Q: The target is a thioredoxin domain-containing protein from Mortierellaceae: MVRDIKSLTEFQTLIASGRKIVVHFQKSLAEPCLRFVPKFEAFSQDHEGIEFVAVDIELLPEVARGAGIEAIPTVMAYDGKRVVHWHVGGGVDDLQYLIERFD

The starting binder is a nanobody: EVQLVESGGGLVQPGGSLRLSCAASGFTFISYAIAWFRQAPGKEREGVSGISIFLDSTYYADSVKGRFTISSDNAKNTVYLQMNSLRPEDTAVYYCARAKVPLSFSDYPSDYAYWGKGTLVTVSS

Predicted complex (target, then binder):
Amino acid sequence: MVRDIKSLTEFQTLIASGRKIVVHFQKSLAEPCLRFVPKFEAFSQDHEGIEFVAVDIELLPEVARGAGIEAIPTVMAYDGKRVVHWHVGGGVDDLQYLIERFD
Amino acid sequence: EVQLVESGGGLVQPGGSLRLSCAASGFTFISYAIAWFRQAPGKEREGVSGISIFLDSTYYADSVKGRFTISSDNAKNTVYLQMNSLRPEDTAVYYCARAKVPLSFSDYPSDYAYWGKGTLVTVSS
Repeated sequence: MVRDIKSLTEFQTLIASGRKIVVHFQKSLAEPCLRFVPKFEAFSQDHEGIEFVAVDIELLPEVARGAGIEAIPTVMAYDGKRVVHWHVGGGVDDLQYLIERFD
Repeated sequence: EVQLVESGGGLVQPGGSLRLSCAASGFTFISYAIAWFRQAPGKEREGVSGISIFLDSTYYADSVKGRFTISSDNAKNTVYLQMNSLRPEDTAVYYCARAKVPLSFSDYPSDYAYWGKGTLVTVSS
């Protein structure tokens, strides 16, 4: 299940938790994200132990700007506070590769 | 051009204090973690302390907790390391560096780039 992040504080608290986290930076009405959202949701159902979250770059511009997001969809993997991998685009193969970077 | 310039090193007696500065330019200051590392003669470079303004987070190596404090002056794009209760084993060249990836925060030297030239701290009688 994908959790929608609602604030900068919520994002900061999640990253500080020390968990494995996969973040989808999105615009909710953009065509590439509309196609990717169902795939991301389905992928999250198959990978318990990883927290899957979404950040809407229009609702949380300070998070997007801080992360240097230049394109959507963009996916980032956190292992603790460390970004271990990221990619642009909504491919399931890219998601599989990304989660394999967790140790 | 990304630049990080360390200053504030010197010779100090055990128990003394020094404040190191890391002046940063050429990047969005709040987006990237900045960390201090040190290298003593014959030893590997090790993490000392780091700060991520965006993630509102700091870390300290166990060997310096309670003695060193990291802070920033965002208006001056400068990170400080206040070093108190200095010991001879704190003798090293101290480097600051910036994280390679925005919004990432770690104590691994391999996650950092744009290393400064270093500033020597010598703690000795």

Where do they meet?

A: Binder loops CDR2 and CDR3, with a little of CDR1, cover target helices around Phe11 and Gly66 and a stretch from Lys81 to Val83. Numbering is sequential along each chain, not an antibody scheme. All structures and binding changes here are computed by a model, not measured.

Q: Binder Ser31 touches target Gly66 and hydrogen-bonds to its backbone. What does Ser31 to Arg do?

A: It comes out behind in the prediction, with no reliable pose. Arginine may be too long to sit so near the helix.

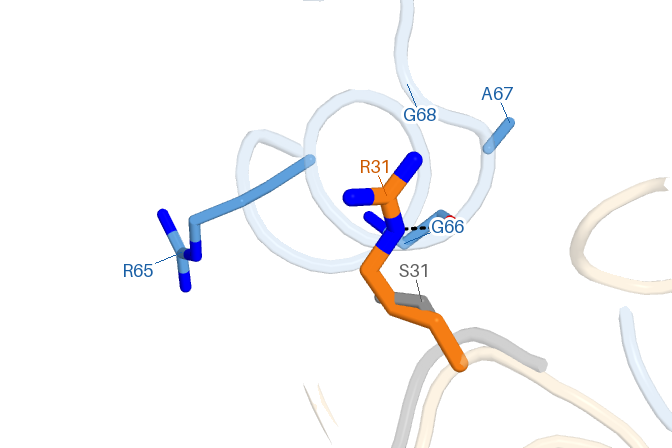
Ser31 to Arg near target Gly66, with the old side chain gray, the new one orange and target residues blue. The close-ups each come from a single predicted structure, whose polar contacts are dashed; the text follows the consensus of the predictions, so the two can differ.

Q: Binder Ser57 touches and hydrogen-bonds to target Lys81. What about Ser57 to Phe?

A: The substitution is predicted to be neutral and is not kept. The ring reaches target Ile15, Ala16 and Lys81, but the hydrogen bond goes and binder Phe54 leaves target Phe11, so gains and losses may cancel.

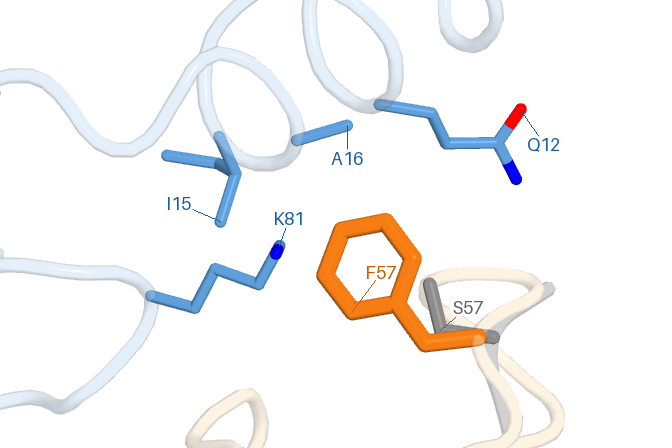
Ser57 to Phe near target Ile15, Ala16 and Lys81.

Q: And Ser57 to Ala, removing that same hydroxyl?

A: It scores about level, so serine stays. Alanine still touches target Lys81, suggesting the hydrogen bond is dispensable.

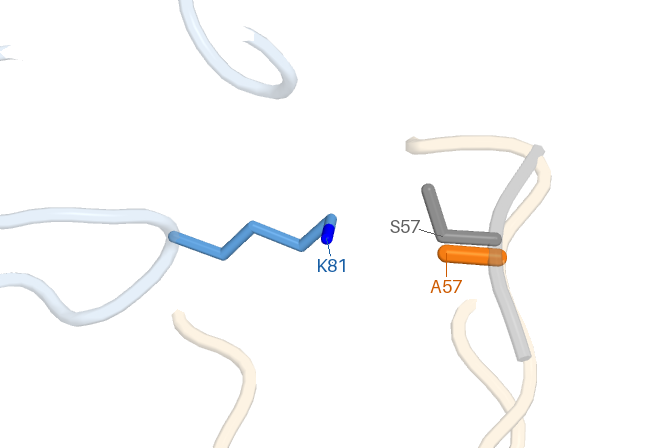
Ser57 to Ala beside target Lys81.

Q: Binder Phe54 lies against target Leu8, Phe11 and Val63, and binder Leu103 against Phe11, Gly66 and Ala67. What if one step combines Phe54 to Ser and Leu103 to Val?

A: The result is a poorer predicted binder that cannot be placed confidently. Lost hydrophobic contact is plausible, though neither substitution can be blamed alone.

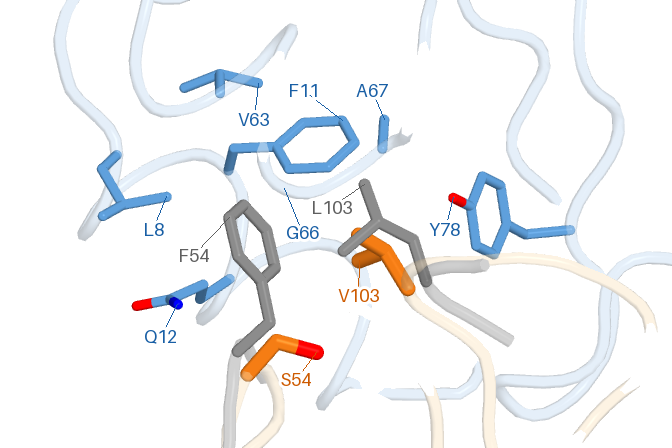
Phe54 to Ser and Leu103 to Val near target Phe11, Val63 and Ala67.

Q: Binder Phe105 rests on target Lys81, and their backbones hydrogen-bond. How does Phe105 to Tyr fare?

A: It scores far below the start, with no dependable pose. The added hydroxyl may be hard to accommodate, but the contacts do not show why.

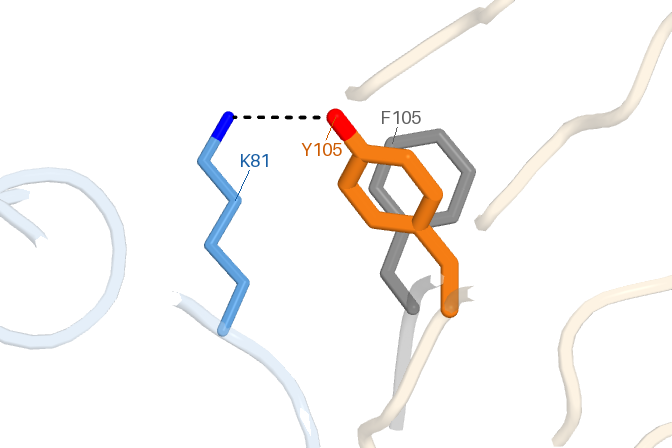
Phe105 to Tyr beside target Lys81.

Q: Binder Ser104 touches target Val83 and hydrogen-bonds to its backbone. What about Ser104 to Gly?

A: That is predicted to impair binding greatly, and the pose becomes uncertain. Losing the hydroxyl probably removes an anchor to the strand.

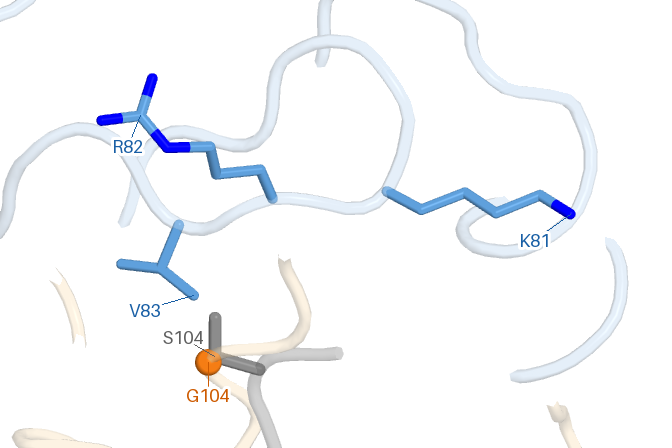
Ser104 to Gly near target Lys81, Arg82 and Val83.

Q: Binder Asp111 forms a salt bridge with target Arg82. What happens with Asp111 to Leu plus Ser57 to Ala, beside target Lys81?

A: The pair comes out far behind in the prediction, without a trustworthy pose. Since the alanine alone is neutral, replacing the acid is the likely cause.

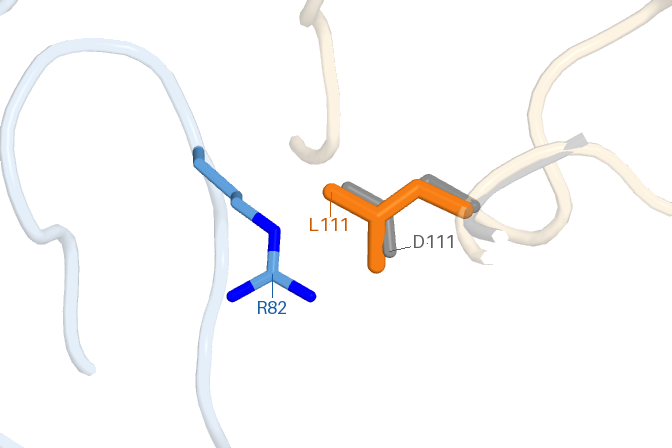
Asp111 to Leu, laid onto the earlier design's pose, beside target Arg82.

Q: Returning to the binder ring on target Lys81, what does Phe105 to Leu do?

A: It is predicted to improve binding, and this becomes the working design. Leucine keeps both contacts with Lys81. Binder Thr58 gains a backbone hydrogen bond to that lysine, binder Leu55 replaces Phe54 against target Phe11, and binder Ser31 leaves target Gly66. The smaller side chain may let CDR2 settle differently.

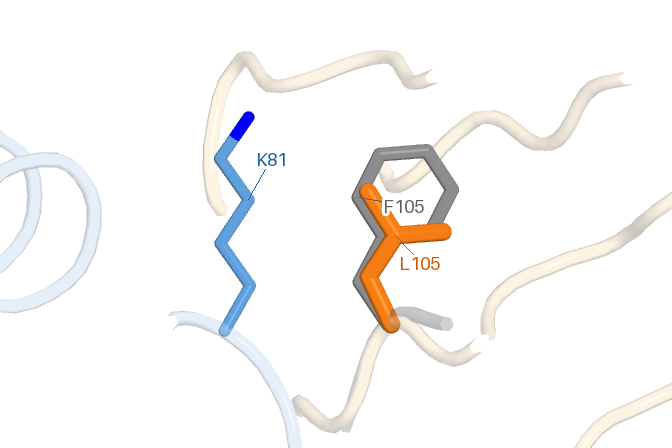
Phe105 to Leu beside target Lys81.

Q: What about Asp111 to Lys, reversing the charge facing target Arg82?

A: It scores far below the working design, with no reliable placement. Repulsion between positive charges is a reasonable guess.

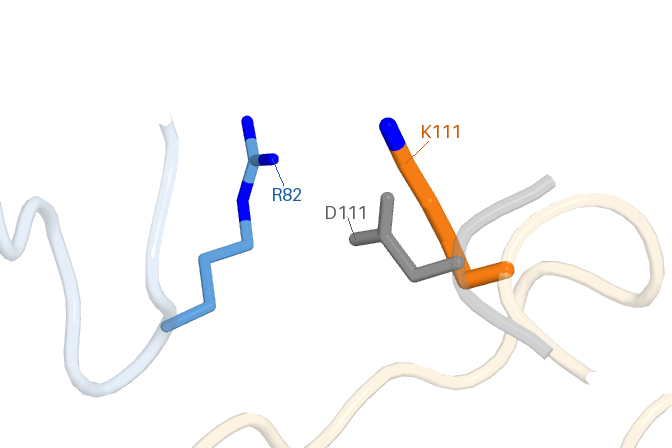
Asp111 to Lys beside target Arg82.

Q: Binder Leu55 now touches target Phe11 and Ile15. How does Leu55 to Lys fare?

A: It is predicted to be strongly deleterious, leaving the pose unresolved. This hydrophobic patch probably accommodates a charge poorly.

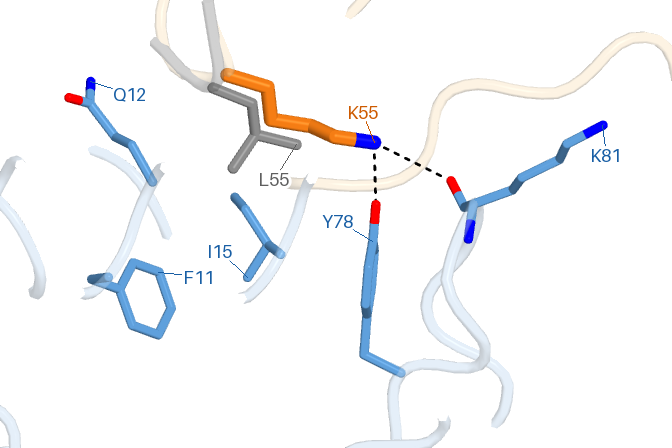
Leu55 to Lys near target Phe11 and Ile15.

Q: Binder Asp56 grazes target Gln12, and binder Tyr108 lies against target Arg82. What about Asp56 to Asn with Tyr108 to Arg?

A: This step comes out ahead in the prediction, and both substitutions are kept. Asn56 still only grazes Gln12, and binder Leu55 leaves target Phe11. Arg108 lies against Arg82 despite their like charges and forms a salt bridge with target Asp103. That bridge may help, but neither substitution is isolated.

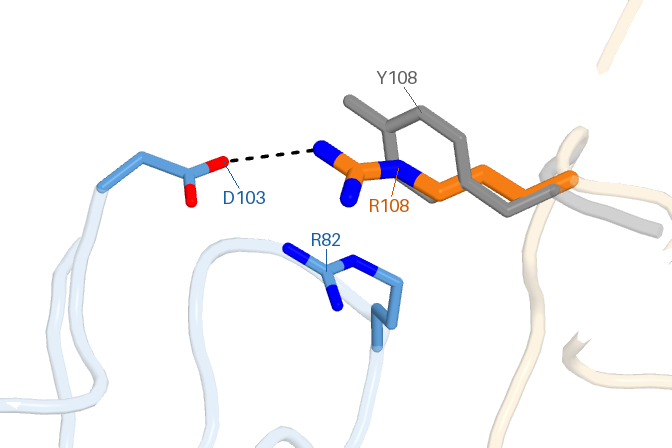
Tyr108 to Arg near target Arg82 and Asp103.

Q: Binder Ser57 and Leu105 both touch target Lys81. What follows from Ser57 to Pro with Leu105 to Pro?

A: A far poorer predicted binder, with an uncertain pose. Proline lacks an amide hydrogen and could break the backbone pairing at 105, though either proline might distort its loop.

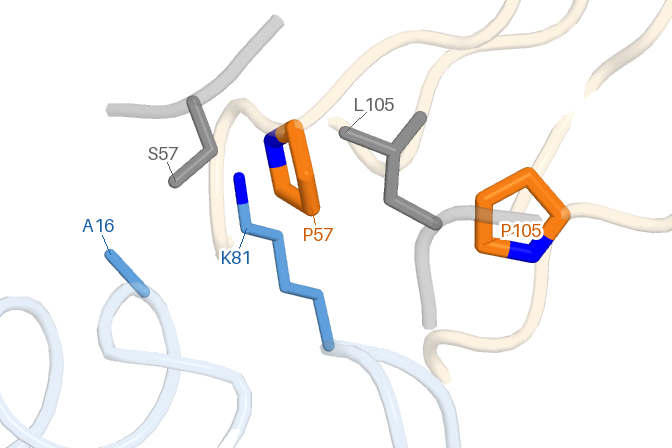
Ser57 to Pro and Leu105 to Pro near target Ala16 and Lys81.

Q: And Arg108 to Asp, where the binder meets target Arg82 and Asp103?

A: It scores below the working design. The aspartate hardly reaches Arg82 and the salt bridge is gone, so it may be too short to profit from the opposite charge.

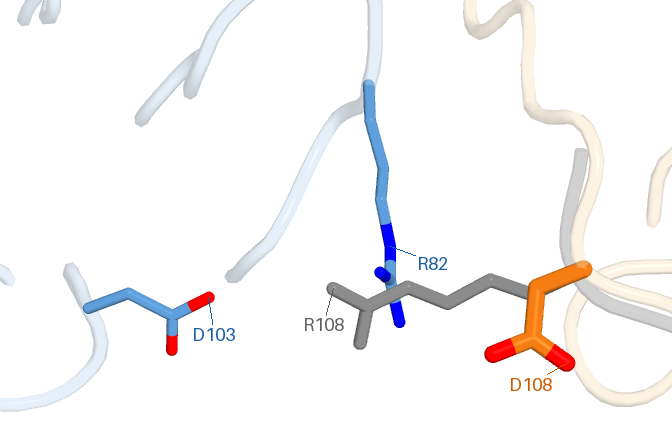
Arg108 to Asp near target Arg82 and Asp103.

Q: What about Ser104 to Ile, replacing the hydroxyl bonded to target Val83?

A: It is predicted to impair binding severely, and no clear pose emerges. Neither glycine nor isoleucine can make serine's side-chain hydrogen bond, which suggests a small polar group suits this spot.

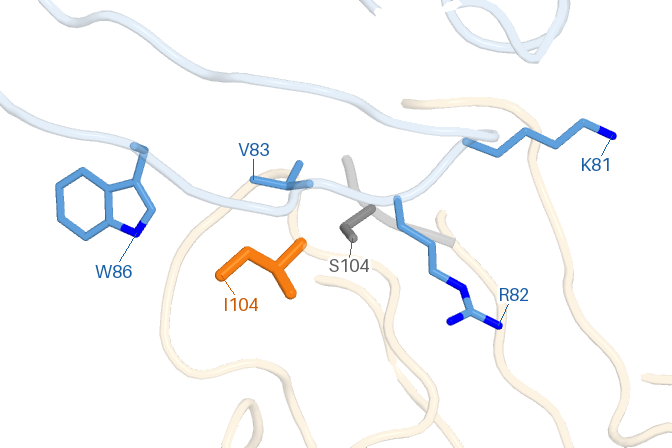
Ser104 to Ile near target Val83 and Trp86.

Q: Binder Pro102 sits on target Ala67. What does Pro102 to Leu do?

A: It comes out far behind in the prediction. Leucine touches target Ala67 and Gly68, but binder Leu103 loses target Phe11. Proline's rigidity may hold the loop in shape.

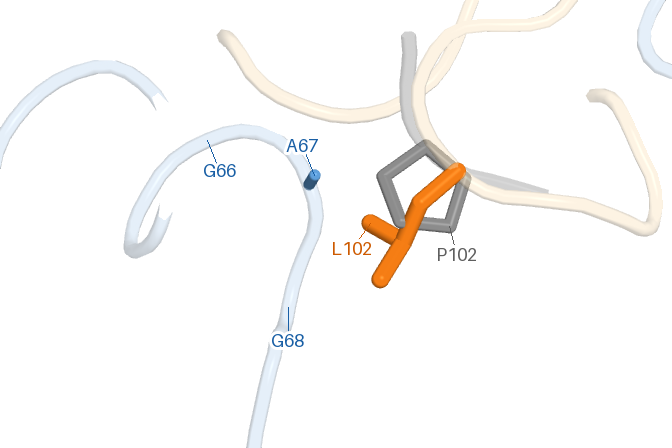
Pro102 to Leu near target Ala67 and Gly68.

Q: Binder Leu103 touches target Phe11, Gly66 and Ala67, and its backbone bonds to Tyr78. What about Leu103 to Phe?

A: It scores far below the working design. The ring keeps Ala67 and the Tyr78 bond but shifts to target Met76, Val83 and Trp86. Binder Val101 loses Val83, and binder Phe54 trades target Leu8 and Glu62 for Phe11 and Ala67. The bulk seems to displace its neighbors.

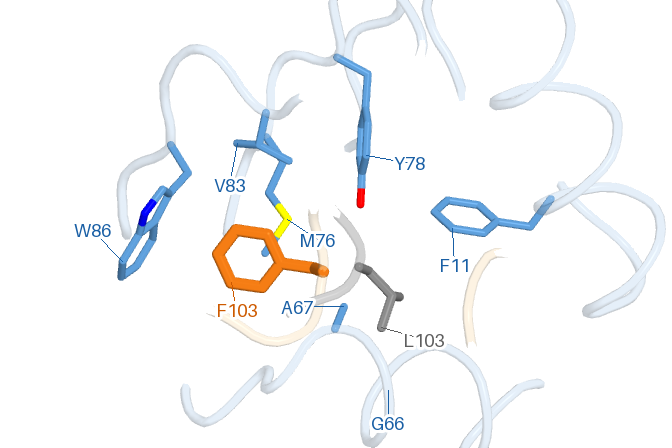
Leu103 to Phe near target Met76, Val83 and Trp86.

Q: And Leu103 to Gly, from those same contacts?

A: This is a far better predicted binder and becomes the working design. Glycine keeps the Tyr78 bond and adds a backbone-to-backbone hydrogen bond with target Gly66. Binder Phe54 regains target Phe11 while losing Glu62, and binder Ser31 touches Gly66 and bonds to the backbone of target Arg65. Removing the side chain probably lets the loop approach the helix.

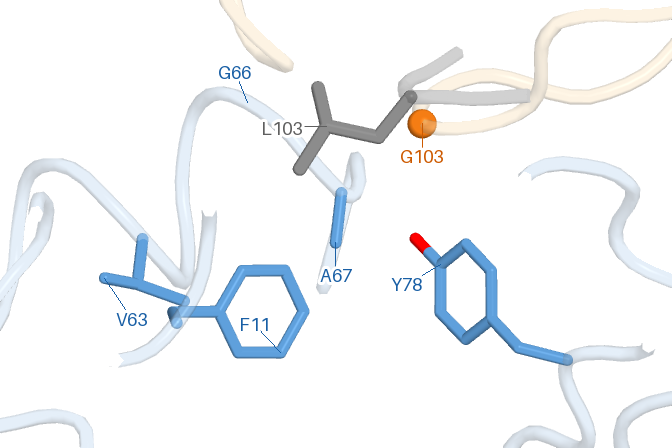
Leu103 to Gly near target Phe11, Gly66 and Tyr78.

Q: Binder Ser106 touches target Arg82. How does Ser106 to Tyr fare?

A: It is predicted to be deleterious. Tyrosine keeps that contact and bonds to the backbone of target Val83, but binder Ser104 loses its own bond there, and binder Thr58 its bond to target Lys81. The new bond apparently does not repay those losses.

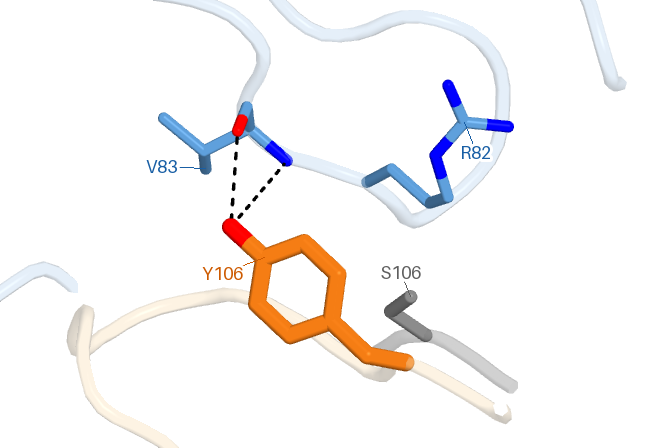
Ser106 to Tyr near target Arg82 and Val83.

Q: Binder Arg108 now lies against target Arg82, without its bridge to Asp103. What about Arg108 to Lys?

A: The prediction is about even, so arginine stays. Lysine keeps the contact and binder Asp111 regains its salt bridge to Arg82, with no net benefit. Either long basic side chain seems adequate.

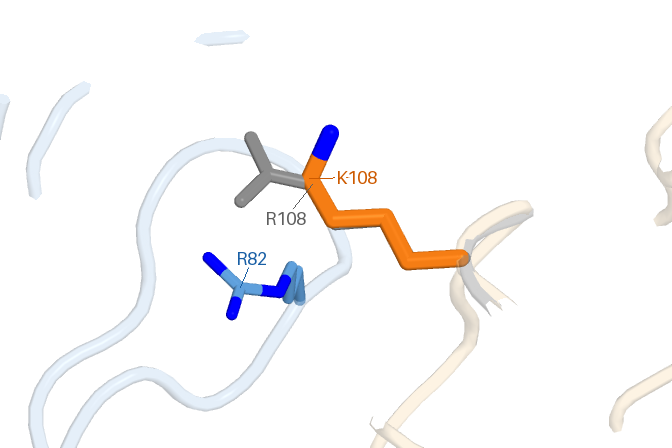
Arg108 to Lys beside target Arg82.

Q: Which design is best overall?

A: The one carrying Asp56 to Asn, Leu103 to Gly, Phe105 to Leu and Tyr108 to Arg. It scores far above the start, with a confidently predicted interface: EVQLVESGGGLVQPGGSLRLSCAASGFTFISYAIAWFRQAPGKEREGVSGISIFLNSTYYADSVKGRFTISSDNAKNTVYLQMNSLRPEDTAVYYCARAKVPGSLSDRPSDYAYWGKGTLVTVSS

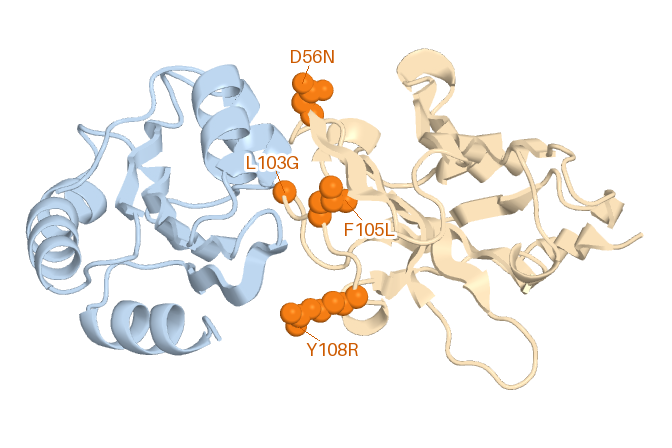
The final complex, with the target pale blue, the binder pale orange and changed side chains as orange spheres.

Q: So what does this target want from a binder?

A: The predictions favor a compact CDR3 that hydrogen-bonds to the target's backbone. That means binder Pro102 for shape, Gly103 against target Gly66, Ser104 bonding to target Val83, Leu105 paired with target Lys81, and a small Ser106. In CDR2, they favor hydrophobic Phe54 and Leu55 over target Leu8, Phe11, Ile15 and Val63, although Phe54 is never changed alone. Near target Arg82, they favor a long basic residue at binder 108 and aspartate at 111, even though its salt bridge is absent from the final interface. Binder position 57 tolerates both alanine and phenylalanine.

They disfavor added bulk at binder positions 102 through 106, arginine at 31, lysine at 55 or 111, and aspartate at 108. Here a close backbone fit appears to count for more than a larger side chain.